Mutating a minibinder against an Algimonas HTH protein

The target is an HTH cro/C1-type domain-containing protein from Algimonas, with the sequence: MSLALRLKTTRKKHGLSQSEFAKLVDVSQPTIANWERGGHIPRPDALSRIAETLKVDTTWLLSGELPARQDPANQYLAKPIRHIPVYDWPLDGKNPTEAQPTRYITLATENAQVFALEANVTSGFPDGTTLIFSRSDLTTPGRFLVETPHGFDFTKETSLINNVAARLIYALVPH

The starting design is a 73-residue minibinder: GERMELQDSDREVEQKDGEVIVTIFARYTVYDENGNILYILETKVIHKVYEQDGELILIPLKEITNILPPDNQ

The binder presents four strands to the site. Strands 1 and 2 lie against a target helix carrying Ala73, Tyr76 and Leu77, and reach target Ile81 and His83. Strand 3 crosses target Thr106, while strand 4 runs beside the target's C-terminal segment, Tyr170 to His175.

All structures and effects described here are computed predictions, not measurements. Each candidate carries one or more binder mutations and is compared with its parent, the best design so far.

Candidate 1 is p.Asp17Ser/p.Glu19Ala/p.Lys48Tyr. The binder's loop residues Asp17 and Glu19 graze target Lys13, and its Lys48 rests against target Lys55. Together the mutations are predicted to impair binding, and the parent stays. The model finds no reliable placement for this binder. Removing negative charge near a lysine may contribute, but no single mutation can be blamed.

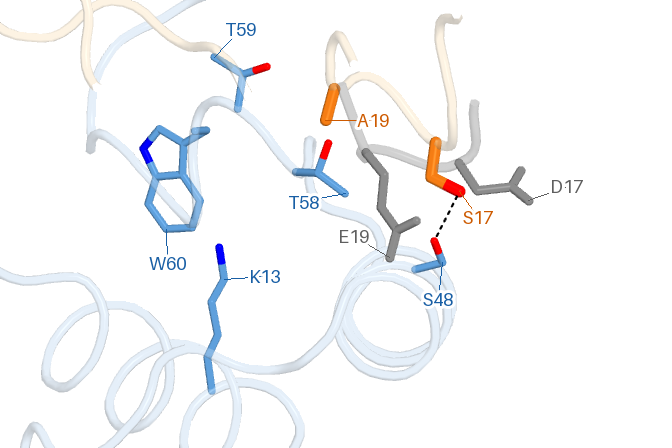
Binder mutations p.Asp17Ser/p.Glu19Ala, with old side chains in gray, new ones in orange, and target residues including Lys13 and Trp60 in blue. Here and below, any dashes link polar atoms that lie close in one sampled model; the discussion ignores those that don't recur across predictions.

Candidate 2, p.Tyr50Val, shrinks a strand 3 side chain that leans on target Lys55. Predicted affinity is essentially unchanged, so the parent is kept. The valine has no lasting contact with the target, which suggests that the ring's contact with this flexible lysine is worth little.

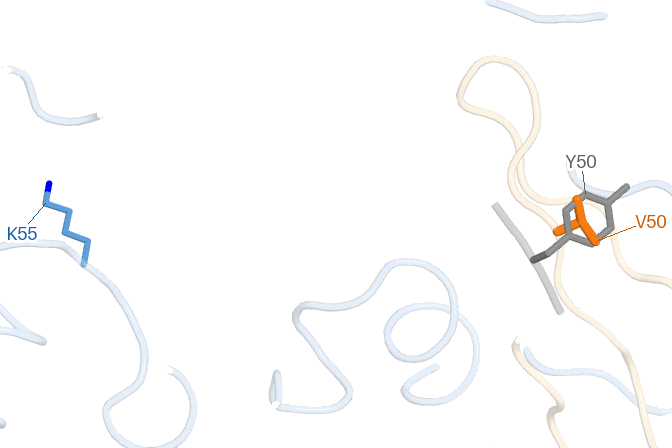
Binder mutation p.Tyr50Val beside target Lys55.

Candidate 3 alters strand 4 with p.Leu58Tyr/p.Ile59Phe/p.Glu63Met. The leucine sits among target Tyr76, Tyr170 and Leu172, the isoleucine meets target Lys55 and His175, and the glutamate touches target Ile105. By the model, this candidate is less likely to bind, and it is dropped. No dependable bound arrangement emerges. A tyrosine may crowd the leucine's niche, though either of the other mutations could be responsible.

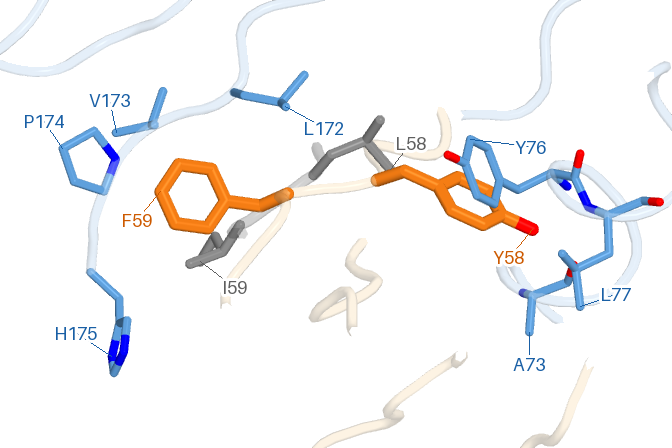
Binder mutations p.Leu58Tyr/p.Ile59Phe, overlaid on the parent's pose, near target Tyr76, Leu172 and His175.

In candidate 4, p.Pro60Asn replaces a strand 4 proline lying against target Leu172. Predicted affinity rises, and this becomes the parent. The asparagine keeps that contact and adds a backbone hydrogen bond to target Val173, while the backbone of binder Leu56 pairs with target Ala171. Proline has no amide hydrogen to donate and fits poorly into a regular strand, so the benefit probably comes from better strand pairing more than from the asparagine side chain.

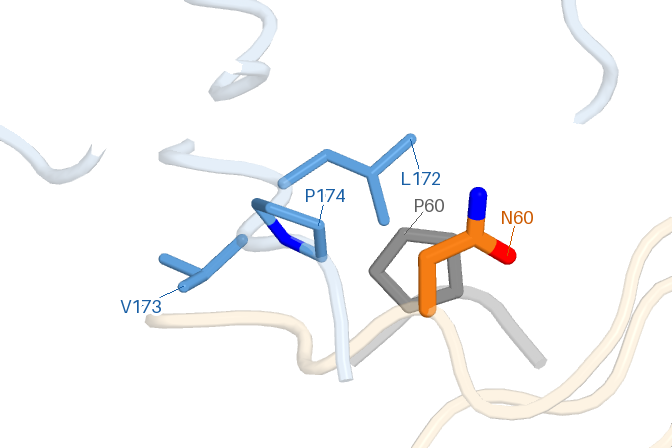
Binder mutation p.Pro60Asn with target Leu172, Val173 and Pro174.

Candidate 5, p.Ile59Val, trims the neighboring residue, which in this parent touches target Val173 and His175. The change is computed to be favorable and is carried forward. Valine keeps both partners. Elsewhere, binder Ile57 reaches target Val173, and binder Glu19 forms a salt bridge with target Lys13. A smaller side chain that still favors a strand may let the binder settle differently, but the local contacts do not explain the gain.

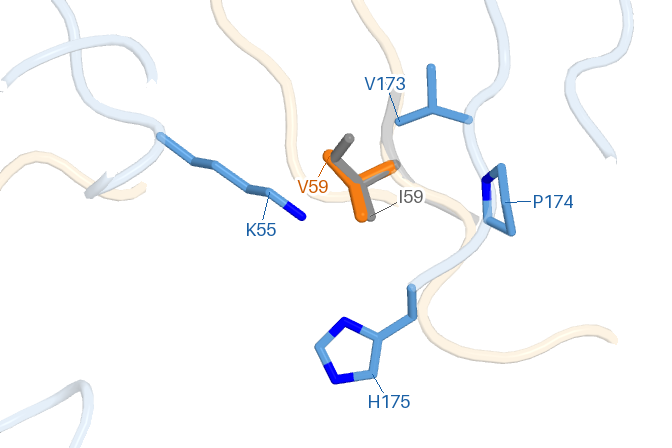
Binder mutation p.Ile59Val in superposition, with target Lys55, Val173 and His175.

Candidate 6 is p.Lys48Arg, at the strand 3 position that touches target Lys55. The swap is predicted to be tolerated without benefit, and the parent stands. Arginine keeps the same charge and the same contact, which plausibly accounts for the similar result.

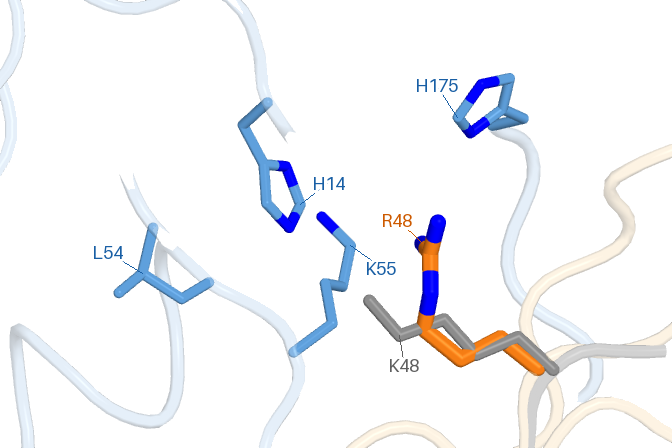
Binder mutation p.Lys48Arg near target His14, Leu54, Lys55 and His175.

Candidate 7 combines p.Val13Phe/p.Ala26Thr/p.Tyr28His on strands 1 and 2. The valine contacts target Leu77, the alanine brushes target Ile81 and Thr106, and the tyrosine lies against target His83. Predicted affinity falls, and the set is discarded. Each new residue keeps those partners, but the binder shifts, losing the salt bridge to target Lys13 and the hydrogen bond from binder Thr43 to target Thr106. The cost may lie in that shift, which cannot be traced to one mutation.

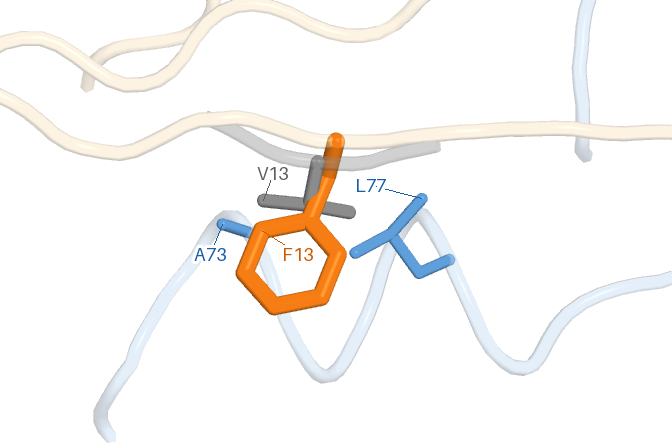
Binder mutation p.Val13Phe with target Ala73 and Leu77.

Candidate 8, p.Asp17Glu, lengthens a loop residue that only skims target Thr10, Lys13, Val56 and Trp60. The computed effect is neutral, so aspartate stays. Glutamate finds no consistent partner, as might be expected at the fringe of an interface.

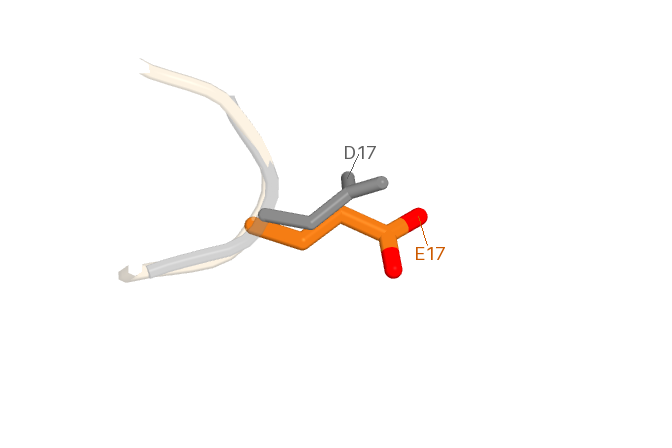
Binder mutation p.Asp17Glu in superposition, with no target residue near enough to draw.

Candidate 9 is p.Leu58Asp. This strand 4 leucine nestles among target Tyr76, Tyr170 and Leu172, and its backbone pairs with target Ala171 and Val173. The mutation is predicted to be severely damaging and is rejected. The model can no longer place the binder with confidence. Aspartate probably fails both by removing hydrophobic packing and by putting a charge where it would have to shed water. It is also a poor strand former.

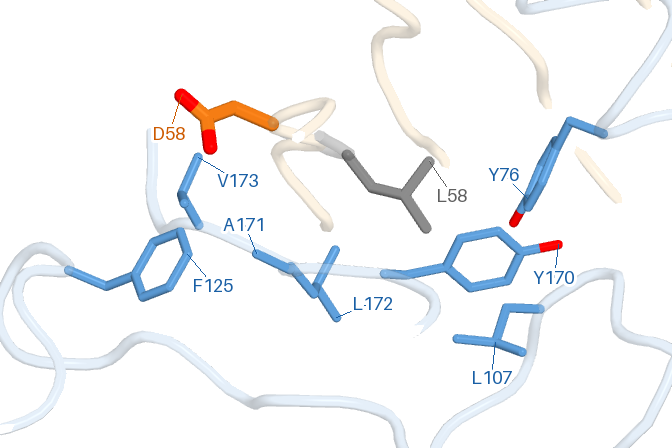
Binder mutation p.Leu58Asp, overlaid on the parent's pose, among target Tyr76, Tyr170 and Leu172.

Candidate 10, p.Tyr28Phe, removes the hydroxyl from the strand 2 ring beside target His83. This is predicted to improve binding, and the candidate becomes the parent. Phenylalanine touches target Arg82 as well as His83, and binder Val22 and Ile24 gain contacts with target Ala73 and Leu77, respectively. A less polar ring seems to sit more comfortably here, perhaps because there is no hydroxyl to desolvate.

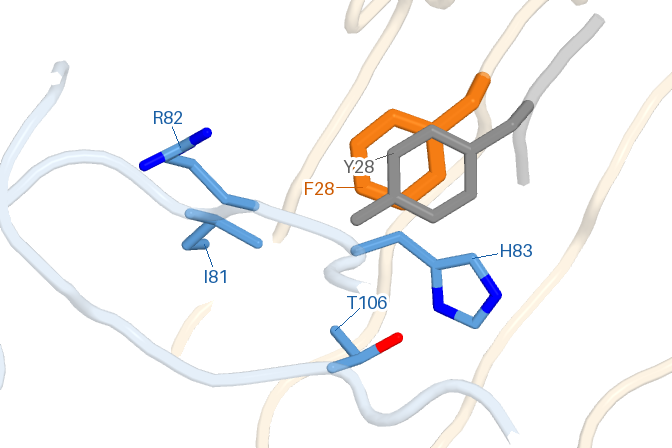
Binder mutation p.Tyr28Phe with target Ile81, Arg82, His83 and Thr106.

Candidate 11 is p.Val45Ser, on strand 3, where the parent's valine presses against target Thr106. Predicted affinity falls sharply, and valine is retained. Serine makes a hydrogen bond to the backbone of that threonine, but binder Ile24, Phe28 and His47 lose contact with target Leu77, Arg82 and Leu107, respectively. A new hydrogen bond apparently cannot replace a branched, nonpolar side chain that supports the strand and the packing around it.

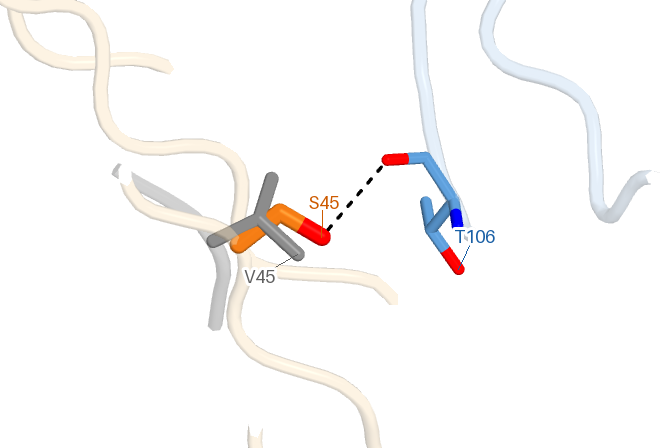
Binder mutation p.Val45Ser beside target Thr106.

Candidate 12 carries p.Val13Tyr/p.Lys16Gly/p.Glu19Tyr. The strand 1 valine now touches target Ala73; in the loop, the lysine has no regular partner and the glutamate forms a salt bridge with target Lys13. The combination is predicted to be advantageous, and all three mutations pass into the parent. Binder Tyr13 spans target Leu66 and Leu77, while Gly16 and Tyr19 make no persistent target contact. The ring's reach across these leucines may outweigh the lost salt bridge, but its share is not isolated, and phenylalanine here was part of an unfavorable set.

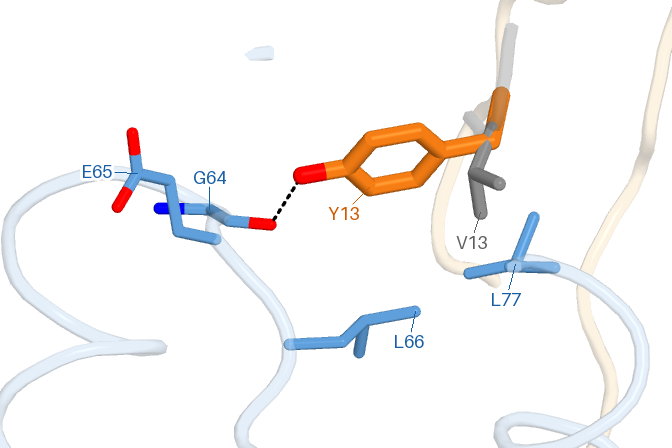
Binder mutation p.Val13Tyr in superposition, near target Leu66 and Leu77.

Candidate 13 is p.Arg11Lys. The strand 1 arginine donates hydrogen bonds to the target backbone at Leu77 and Lys79, and lies along target Leu77 and Ile81. By the model, the candidate is about as likely to bind as the parent, which is kept. Lysine reproduces these contacts, suggesting that either long side chain with a positively charged tip can serve.

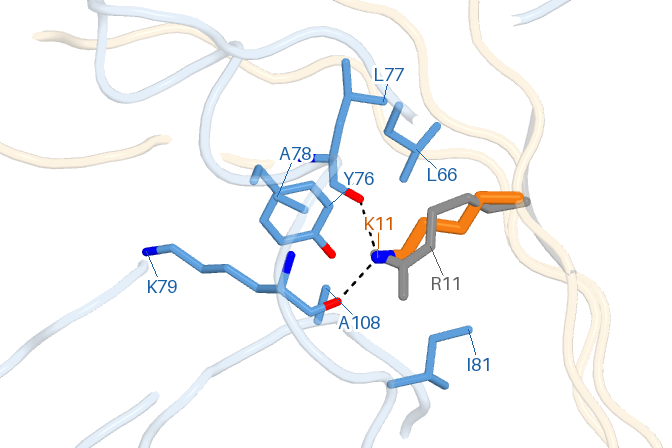
Binder mutation p.Arg11Lys in superposition, with target Leu77, Lys79 and Ile81.

Candidate 14, p.Met4Pro, changes a residue early in strand 1 that touches target His83 and Tyr104. Predicted affinity holds level, and methionine stays. Proline keeps only the histidine contact, but the backbone of binder Glu2 gains a hydrogen bond to target Tyr104, and binder Leu6 meets target Ile81. These additions may offset the loss.

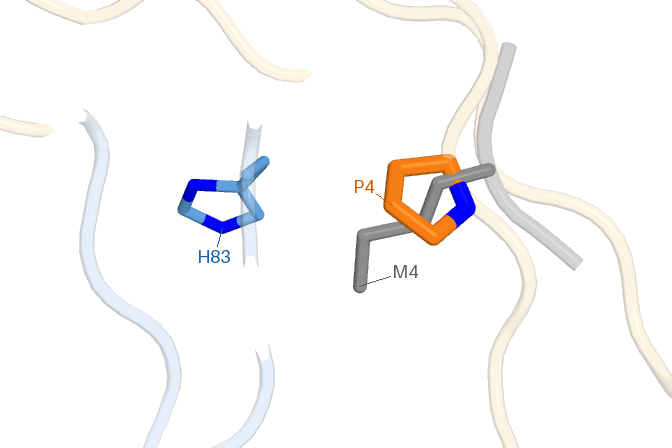
Binder mutation p.Met4Pro in superposition, beside target His83.

Candidate 15 is p.Gln15Val/p.Val22Ser/p.Phe25Tyr, on strands 1 and 2. The glutamine grazes target Asn74, the valine rests on target Tyr76 and Leu77, and the phenylalanine just reaches target Ile81. The set is computed to be neutral and is not adopted. Binder Val15 pairs its backbone with target Asp57 and touches target Trp60 and Pro67. Binder Ser22 keeps only target Tyr76, and the new tyrosine has no stable partner. Gains and losses may cancel, so each mutation need not be neutral alone.

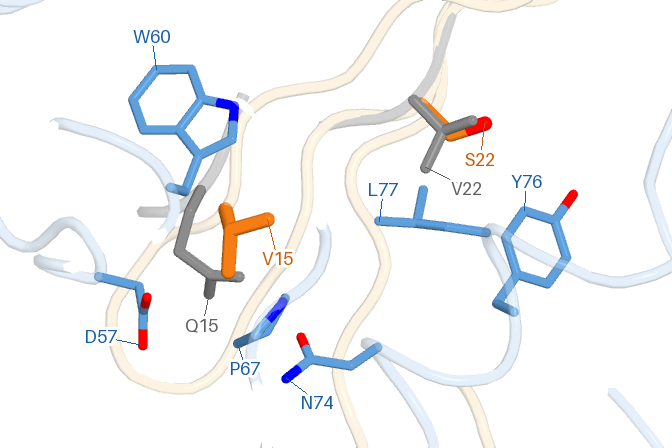
Binder mutations p.Gln15Val/p.Val22Ser in superposition, with target Asp57, Trp60, Tyr76 and Leu77.

Candidate 16, p.Glu55Lys, reverses the charge of a strand 4 residue that lies against target Arg143 and forms a salt bridge with it. The mutation is computed to be unfavorable, and glutamate is retained. Lysine merely brushes target Leu168, and binder Tyr13 loses target Leu66. The likely cause is the exchange of an attractive charge pair for a repulsive one.

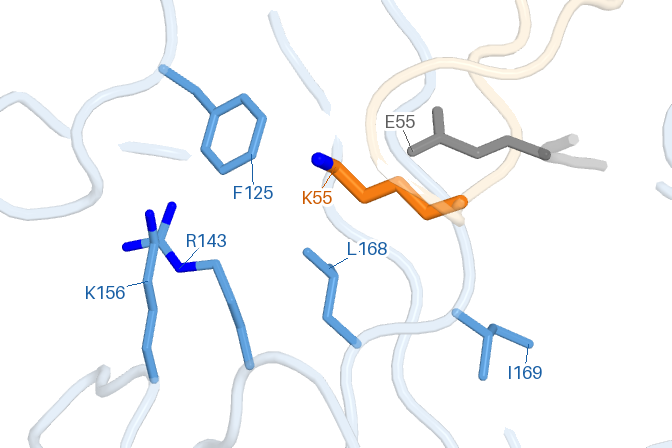
Binder mutation p.Glu55Lys near target Arg143, Lys156 and Leu168.

The best design overall is candidate 12, which differs from the start by p.Val13Tyr/p.Lys16Gly/p.Glu19Tyr/p.Tyr28Phe/p.Ile59Val/p.Pro60Asn. By the model, it is far more likely to bind than the starting design, and its interface is predicted with confidence. Its sequence is: GERMELQDSDREYEQGDGYVIVTIFARFTVYDENGNILYILETKVIHKVYEQDGELILVNLKEITNILPPDNQ

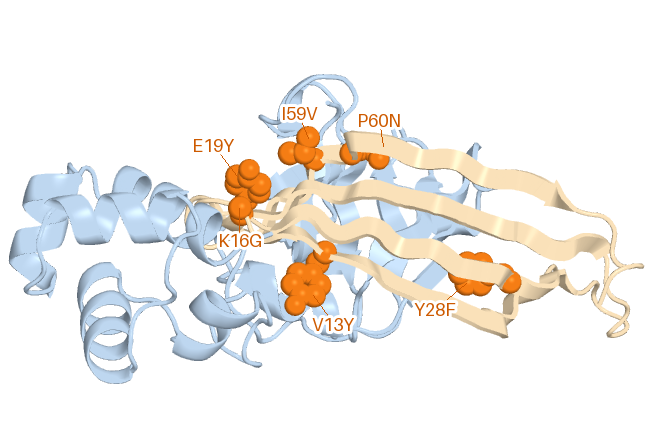
The final complex, with the target in pale blue, the binder in pale orange, and side chains that differ from the start as orange spheres.

The predictions favor a binder whose strand 4 pairs with target Ala171 and Val173 through the backbone of binder positions 56, 58 and 60. That strand does best with leucine at 58 in the hydrophobic niche by target Tyr76, Tyr170 and Leu172, a compact valine at 59, a residue with a free backbone amide at 60, and a negative charge at 55 facing target Arg143.

Across the other strands, the predictions favor nonpolar valine at 45 against target Thr106, phenylalanine at 28 against target Arg82 and His83, and arginine or lysine at 11 to reach the target backbone. Tyrosine at 13 plausibly helps by covering target Leu66 and Leu77, although it is seen only in combination. Binder positions 4, 17, 48 and 50 tolerate the single mutations tried. The choices to avoid are proline at 60, a buried charge at 58, a small polar residue at 45 and a positive charge at 55.